User: A tyrosine on one of the target's strands meets both a histidine and a leucine of this 64-residue minibinder. The target is a phage tail terminator family protein from Veillonella.

Target: MIGTAEIIKALTVNVRNILNVKVNDSDIEEGFDRPSFFIDIEEIDDSELTTEYYYDTYHLELYYFATDSKIGFKELLEVRQKLRELFSSRIETEEGFGITFDEVTHFINKEDKVLHTTFDVLAVQRIPDNGDEPMIEELEVNIK

Starting binder: PLKVTLKIIDRNGKVSEMRMPPEQLLYFEGHKSLSEAAREAYEIIVESGAEDEDDVTIKIKFKR

Predicted starting complex, target first:
């Protein structure tokens, strides 16, 4: 079973590969070096899909602090484009768990030269030790 | 972007329903039969050419 740590680690590795830029691993505090990334957790919605599965939604925000806090708008646009490629790609945790992205939105803070990207990660996992694995009897797909 | 509604009926008859992007169907972990059904549903949706305005529903029922 995977959780927050595994998801954040997978994101960190893949974000670092985009620009080979430091990804800070602590809460946002004033004075982070530039350029750098930071991944923040805004909210985690825990739910169950059935009595046998968790269905969790991680509401995340990725910050990119441009190299120069006064001149960086073009850099932020370039990073946004690279992030588009990331969010379109298949990402796996070390455990082999695939990460599904949803609701990706970008916002540029022009005053501070920070790119904000909010997004969701969706996880469906079996609740551990919940007895025998039931079989599927029916599958229907309806497209209107 | 396209969203699908997944309805699951467990072995006790309990109904659960969730909206998700179609790509989530490829990542149902820890249950072989469910993973296979979800992947089959994904392939049907992709082959159909469903678009954002379409209403896509998936029903998966567990055996008792």
């Amino acid at each position: 079973m995977i959780g927050t740590a595994e998801i954040i680690k997978a994101l960190t590795v893949n974000v670092r590969n985009i620009l080979n830029v430091k990804v800070n691993d602590s809460d946002i505090e004033e004075g982070f070096d530039r350029p750098s990334f930071f991944i923040d957790i805004e909210e985690i919605d825990d739910s169950e899909l059935t009595t046998e599965y968790y269905y969790d939604t991680y509401h995340l925000e990725l910050y990119y602090f441009a190299t120069d806090s006064k001149i960086g708008f073009k850099e932020l646009l370039e990073v946004r484009q690279k992030l588009r490629e990331l969010f379109s790609s298949r990402i796996e945790t070390e455990e082999g768990f695939g990460i599904t992205f949803d609701e990706v939105t970008h916002f540029i803070n022009k005053e501070d030269k920070v790119l904000h990207t909010t997004f969701d990660v969706l996880a469906v996992q079996r609740i551990p030790d919940n007895g025998d694995e039931p079989m599927i009897e029916e599958l229907e797909v309806n497209i209107k | 972007p396209l969203k699908v509604t997944l309805k699951i009926i467990d072995r006790n008859g309990k109904v659960s329903e969730m909206r998700m992007p179609p790509e989530q169907l490829l990542y149902f972990e820890g249950h072989k039969s469910l993973s296979e059904a979800a992947r089959e549903a994904y392939e049907i949706i992709v082959e159909s050419g469903a678009e954002d305005e379409d209403d896509v529903t998936i029903k998966i029922k567990f055996k008792r």

How do they fit together?

Advisor: The structures and binding effects here are computed estimates, untested by experiment. That tyrosine is the target's Tyr53, beside binder His31 and Leu34. The binder's third strand pairs with the target's tail, from Met135 to Lys144, while its first two strands and first helix cover a patch around target Leu49, Tyr55 and Val124. This is the first working design, against which each step is judged until another replaces it.

User: If P21A+Y27W+I58K+K59Q were the only difference from the working design, would binding remain the same?

Advisor: No, it is predicted to decrease. Binder Pro21 rests on target Asp102 and Leu122, Tyr27 hydrogen-bonds to target Arg90, Ile58 grazes the tail, and Lys59 forms a salt bridge with target Glu138. The variant has no reliable modeled placement, so the cost cannot be assigned to one change.

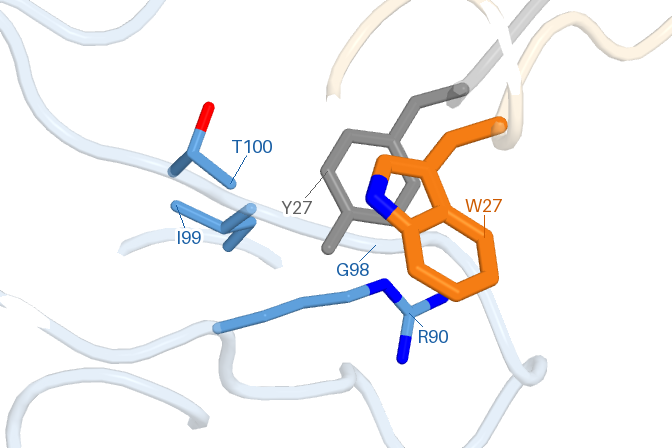
Y27W near target Arg90 and Gly98, with the old side chain gray, the new one orange and target residues blue. Here and below, any dashes link polar atoms that lie close in one sampled model; the text follows the consensus of the predictions, so the two can differ.

User: Gain, loss or no change from F62T?

Advisor: A predicted loss. Binder Phe62 lies against target Pro134 and Ile136, and with threonine the complex becomes uncertain. A small, polar side chain probably cannot cover that nonpolar stretch as the ring does.

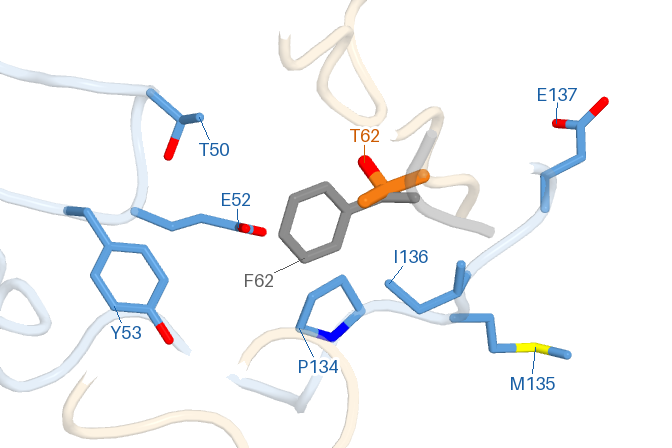
F62T beside target Pro134 and Ile136.

User: Would S33E+V56R hurt the binder's grip?

Advisor: Yes, it is expected to weaken binding. Binder Ser33 hydrogen-bonds to the backbone of target Ile136, and Val56 touches target Ile143. Both become longer and charged, which could disturb either spot, but no dependable arrangement emerges to show which.

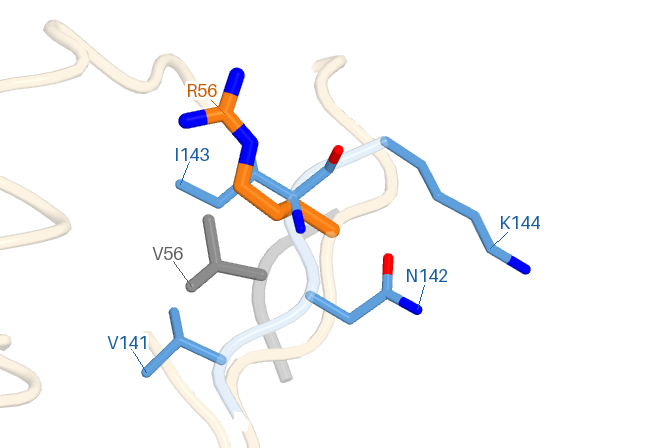
V56R near target Ile143, with the variant laid onto the earlier design's pose.

User: Does I60V improve binding?

Advisor: No, it is predicted to be roughly neutral. Binder Ile60 touches target Ile136 and Leu139, whereas the shorter valine reaches only Ile136. Binder Ala37 switches from Ile136 to Leu139, perhaps compensating. The working design keeps isoleucine.

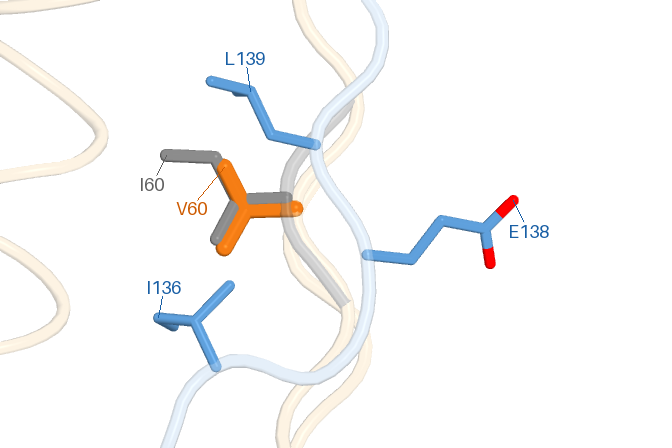
I60V beside target Ile136 and Leu139.

User: Determine whether D10V+K14R+L34F+S48D retains, exceeds or falls short of the working design's binding.

Advisor: It falls short in the predictions. Binder Asp10 meets target Thr50, and Leu34 nestles against target Tyr53 and Ile136, while Lys14 and Ser48 hardly reach the target. Phenylalanine might crowd the space at 34, but the variant's placement is uncertain and any of the changes could contribute.

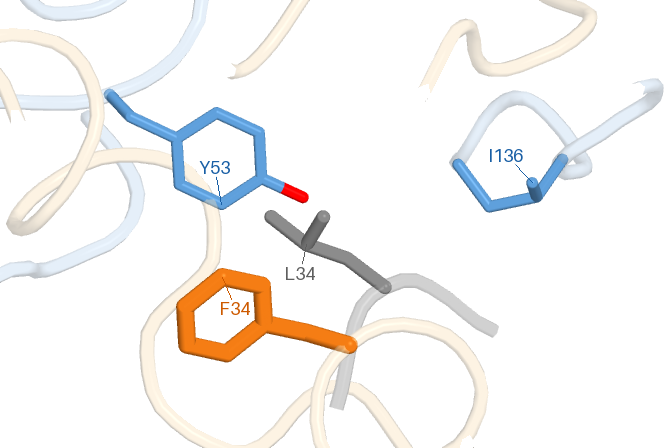
L34F near target Tyr53 and Ile136, with the variant laid onto the earlier design's pose.

User: With Y27P as the only difference, would binding stay the same?

Advisor: Yes, about the same, by prediction. Binder Tyr27 hydrogen-bonds to target Arg90 and touches Gly98, and proline keeps only the Gly98 contact. Elsewhere, contacts come and go: binder Gln24 gains a hydrogen bond to the backbone of target Thr100, while Ser33 loses its bond to target Ile136. The Arg90 interaction looks dispensable, but without a gain, tyrosine stays.

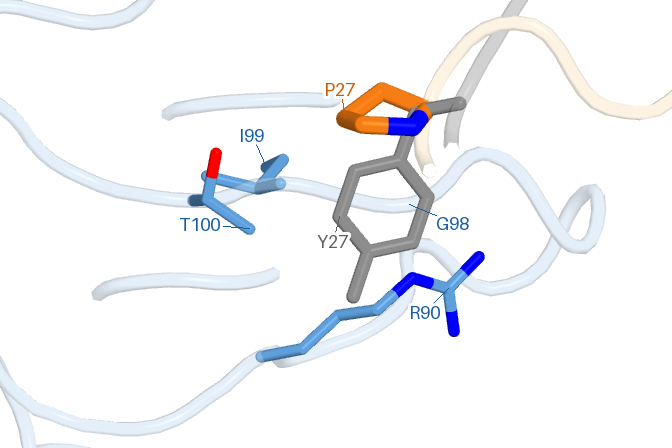
Y27P near target Arg90 and Gly98.

User: Is H31N a gain, a loss or no change?

Advisor: A predicted gain. Binder His31 presses against target Tyr53, Glu133 and Pro134, hydrogen-bonding to each. Asparagine keeps the bond to the Pro134 backbone and still touches Glu133, while its own backbone bonds to Tyr53. The compact amide may fit this junction of strand and tail more comfortably, though the contacts alone don't explain the improvement. H31N joins the working design.

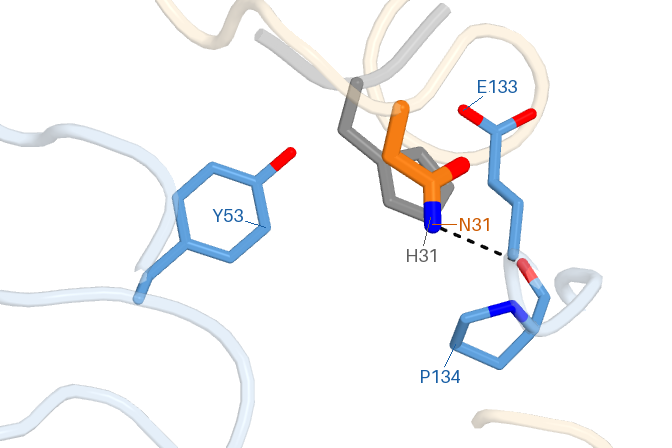
H31N among target Tyr53, Glu133 and Pro134.

User: Would K59N weaken the binder's hold?

Advisor: No, modeled binding holds steady. Binder Lys59 has a salt bridge with target Glu138 and a backbone hydrogen bond with Glu140. Asparagine gives up the bridge and keeps the backbone bond, suggesting that strand pairing matters more here than charge. The change is not carried forward.

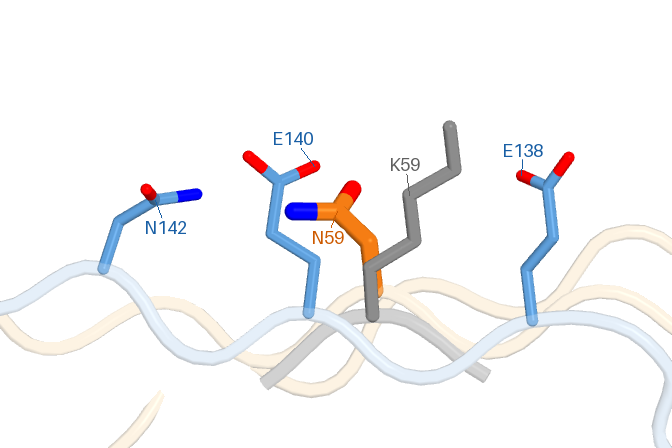
K59N near target Glu138 and Glu140.

User: Does I8T+L34A+A50N+F62L help binding?

Advisor: No, it makes predicted binding far worse. Binder Ile8 covers target Leu49 and Thr50, Leu34 and Phe62 both meet target Ile136, and Ala50 only brushes target Ile143. Shrinking several nonpolar side chains together plausibly removes too much packing, although there is no trustworthy complex to confirm that.

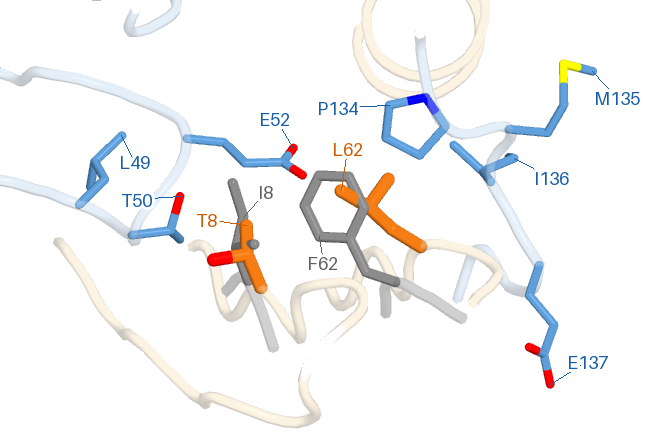
F62L and I8T near target Pro134, Ile136, Leu49 and Thr50.

User: Does K61G retain, exceed or fall short of the working design's binding?

Advisor: It is predicted to retain it. Binder Lys61 pairs through its backbone with target Glu137 and Glu138 and forms a salt bridge with Glu137. Glycine preserves the pairing with no side chain at all, so this bridge also seems to add little. The working design keeps lysine.

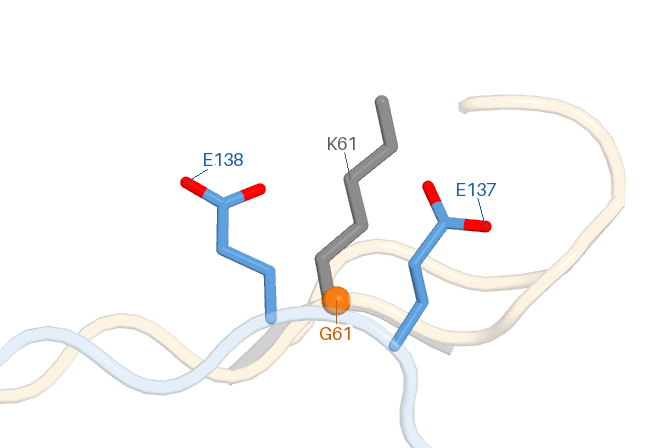
K61G opposite target Glu137 and Glu138.

User: If only K3E+E29F were changed, would binding remain the same?

Advisor: No, it is expected to fall sharply. Binder Lys3 forms salt bridges with target Asp102 and Glu103, and the backbone of Glu29 hydrogen-bonds to target Tyr53. Glutamate at 3 would face like charges, a plausible penalty. The variant finds no convincing placement, however, and the bulky ring at 29 may share the blame.

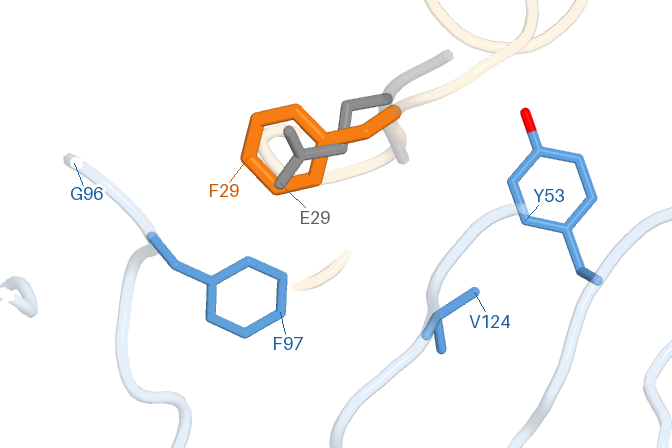
E29F near target Tyr53 and Val124, with the variant laid onto the earlier design's pose.

User: Gain, loss or no change from P21A alone?

Advisor: A computed loss. Binder Pro21 sits against target Asp102 and Leu122 just before the binder's first helix, and with alanine the docking becomes uncertain. Proline probably supplies both contact surface and a rigid turn. This change may also have contributed to the first step's loss.

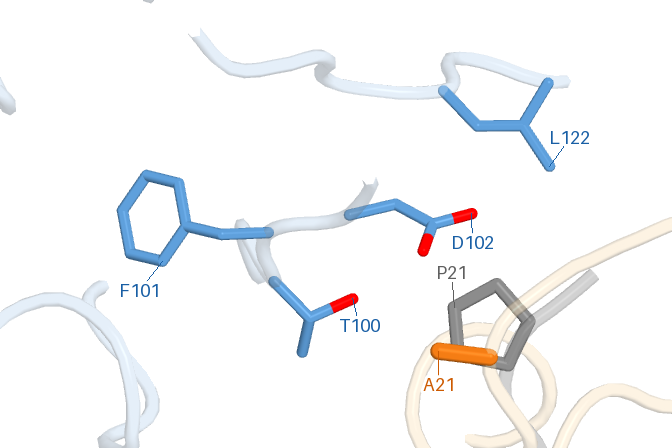
P21A beside target Asp102 and Leu122.

User: Would K3P hurt the grip on the target?

Advisor: Yes, it is predicted to weaken binding. Binder Lys3 reaches target Asp102 and Glu103, whereas proline makes no lasting contact. Together with the earlier glutamate variant, this suggests that positive charge is useful here, though proline could also alter the backbone.

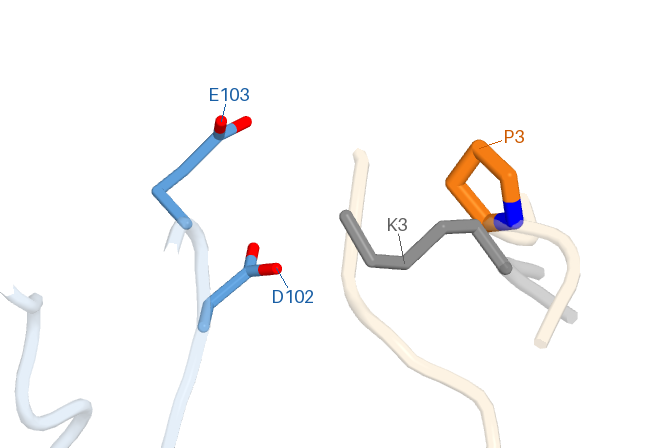
K3P near target Asp102 and Glu103.

User: Does F28Y+L34I+I44V+S48K improve binding?

Advisor: No, modeled binding is far worse. Binder Phe28 lies on target Leu49 and Val124, Leu34 on Tyr53 and Ile136, and Ile44 on Val141, with Ser48 at the edge near Ile143. An added hydroxyl, shifted branching or a shorter side chain could each spoil nonpolar packing. With no reliable structure, the cause stays unresolved.

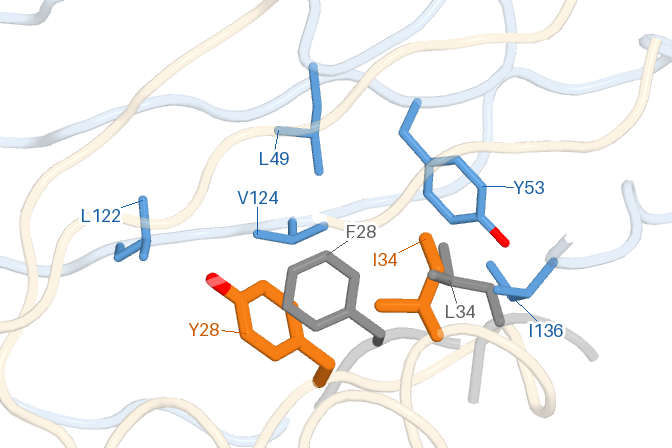
F28Y and L34I near target Leu49, Val124, Tyr53 and Ile136.

User: Determine whether S16G+D55E+K59H+K63E retains, exceeds or falls short of the working design's binding.

Advisor: It exceeds it by a wide predicted margin. At binder position 59, histidine trades lysine's salt bridge with target Glu138 for a hydrogen bond to Asn142. Binder Glu63 keeps the contacts with target Met135 and adds packing against Glu137, while Glu55 preserves the backbone pairing with target Lys144. Binder Gly16 loses serine's hydrogen bond to the backbone of target Thr50 and scarcely meets Leu49, and binder Met18 now reaches target Leu122.

A better fit along the tail is one possible reason, but no change can be credited alone. All four enter the working design.

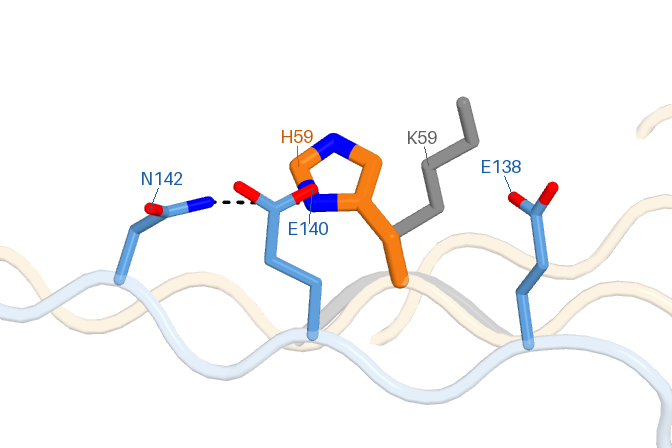
K59H near target Glu138, Glu140 and Asn142.

User: Would binding stay the same with E40T+F62N?

Advisor: No, it is expected to decrease. Binder position 40 touches target Leu139 either way. At 62, asparagine keeps phenylalanine's contact with target Pro134 but loses Ile136, and binder Asn31 loses its bond to the Pro134 backbone. This agrees with F62T in pointing to a need for nonpolar bulk, although E40T may contribute.

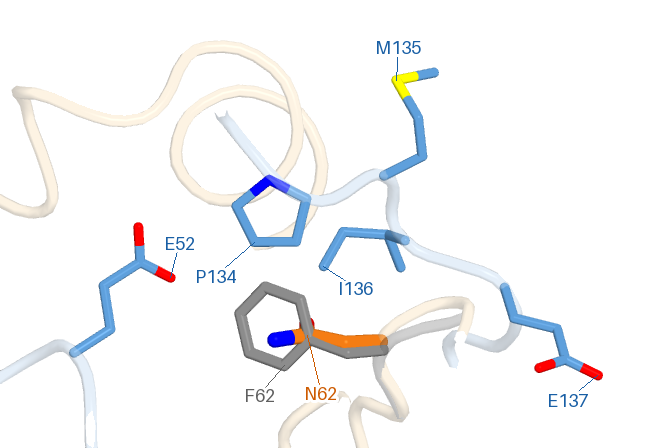
F62N beside target Pro134 and Ile136.

User: Gain, loss or no change from E29P+L34T?

Advisor: A predicted gain. Binder Pro29 keeps glutamate's backbone hydrogen bond to target Tyr53 and adds packing against Tyr53, Val124, Gln125 and Arg126. Binder Thr34 only skims target Tyr53 and Ile136, where leucine made firm contact. Binder Asn31 gains backbone-mediated bonds with target Glu133, though Lys14 loses a salt bridge with target Glu48 and Arg11 comes near the like-charged target Arg126.

Proline may stiffen and seat the loop, but the two changes are not separated. Both are carried forward.

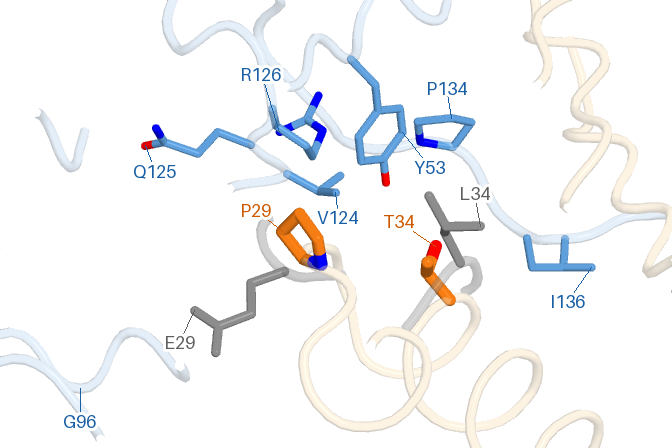
E29P and L34T near target Tyr53, Val124, Arg126 and Ile136.

User: Which design comes out best, and what does this target want?

Advisor: The best carries S16G+E29P+H31N+L34T+D55E+K59H+K63E. It is predicted to bind far better than the start, with a confidently modeled interface.

Final binder: PLKVTLKIIDRNGKVGEMRMPPEQLLYFPGNKSTSEAAREAYEIIVESGAEDEDEVTIHIKFER

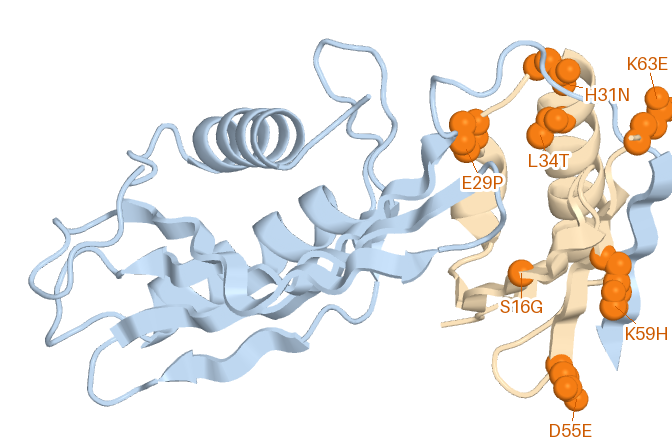
The whole final complex, with the target pale blue, the binder pale orange and side chains that differ from the start as orange spheres.

The predictions favor a binder strand that pairs with the target's tail from Met135 to Lys144. The backbone seems to matter more than the salt bridges there, since binder positions 59 and 61 can each lose their charge. The tail's nonpolar residues favor nonpolar partners, above all binder Phe62 against target Pro134 and Ile136, while position 60 accepts isoleucine or valine.

Around target Tyr53, the predictions favor a compact binder loop with asparagine at 31 and, as a pair, proline at 29 and threonine at 34. Binder Ile8, Met18 and Phe28 cover the patch formed by target Leu49, Tyr53, Tyr55 and Val124, though none is changed alone. Near target Asp102 and Glu103, binder Lys3 supplies the favored positive charge and Pro21 a rigid turn.

The changes to avoid, on these predictions, are small polar side chains at binder position 62, loss of the charge at 3, alanine at 21, and trimming several nonpolar contacts at once.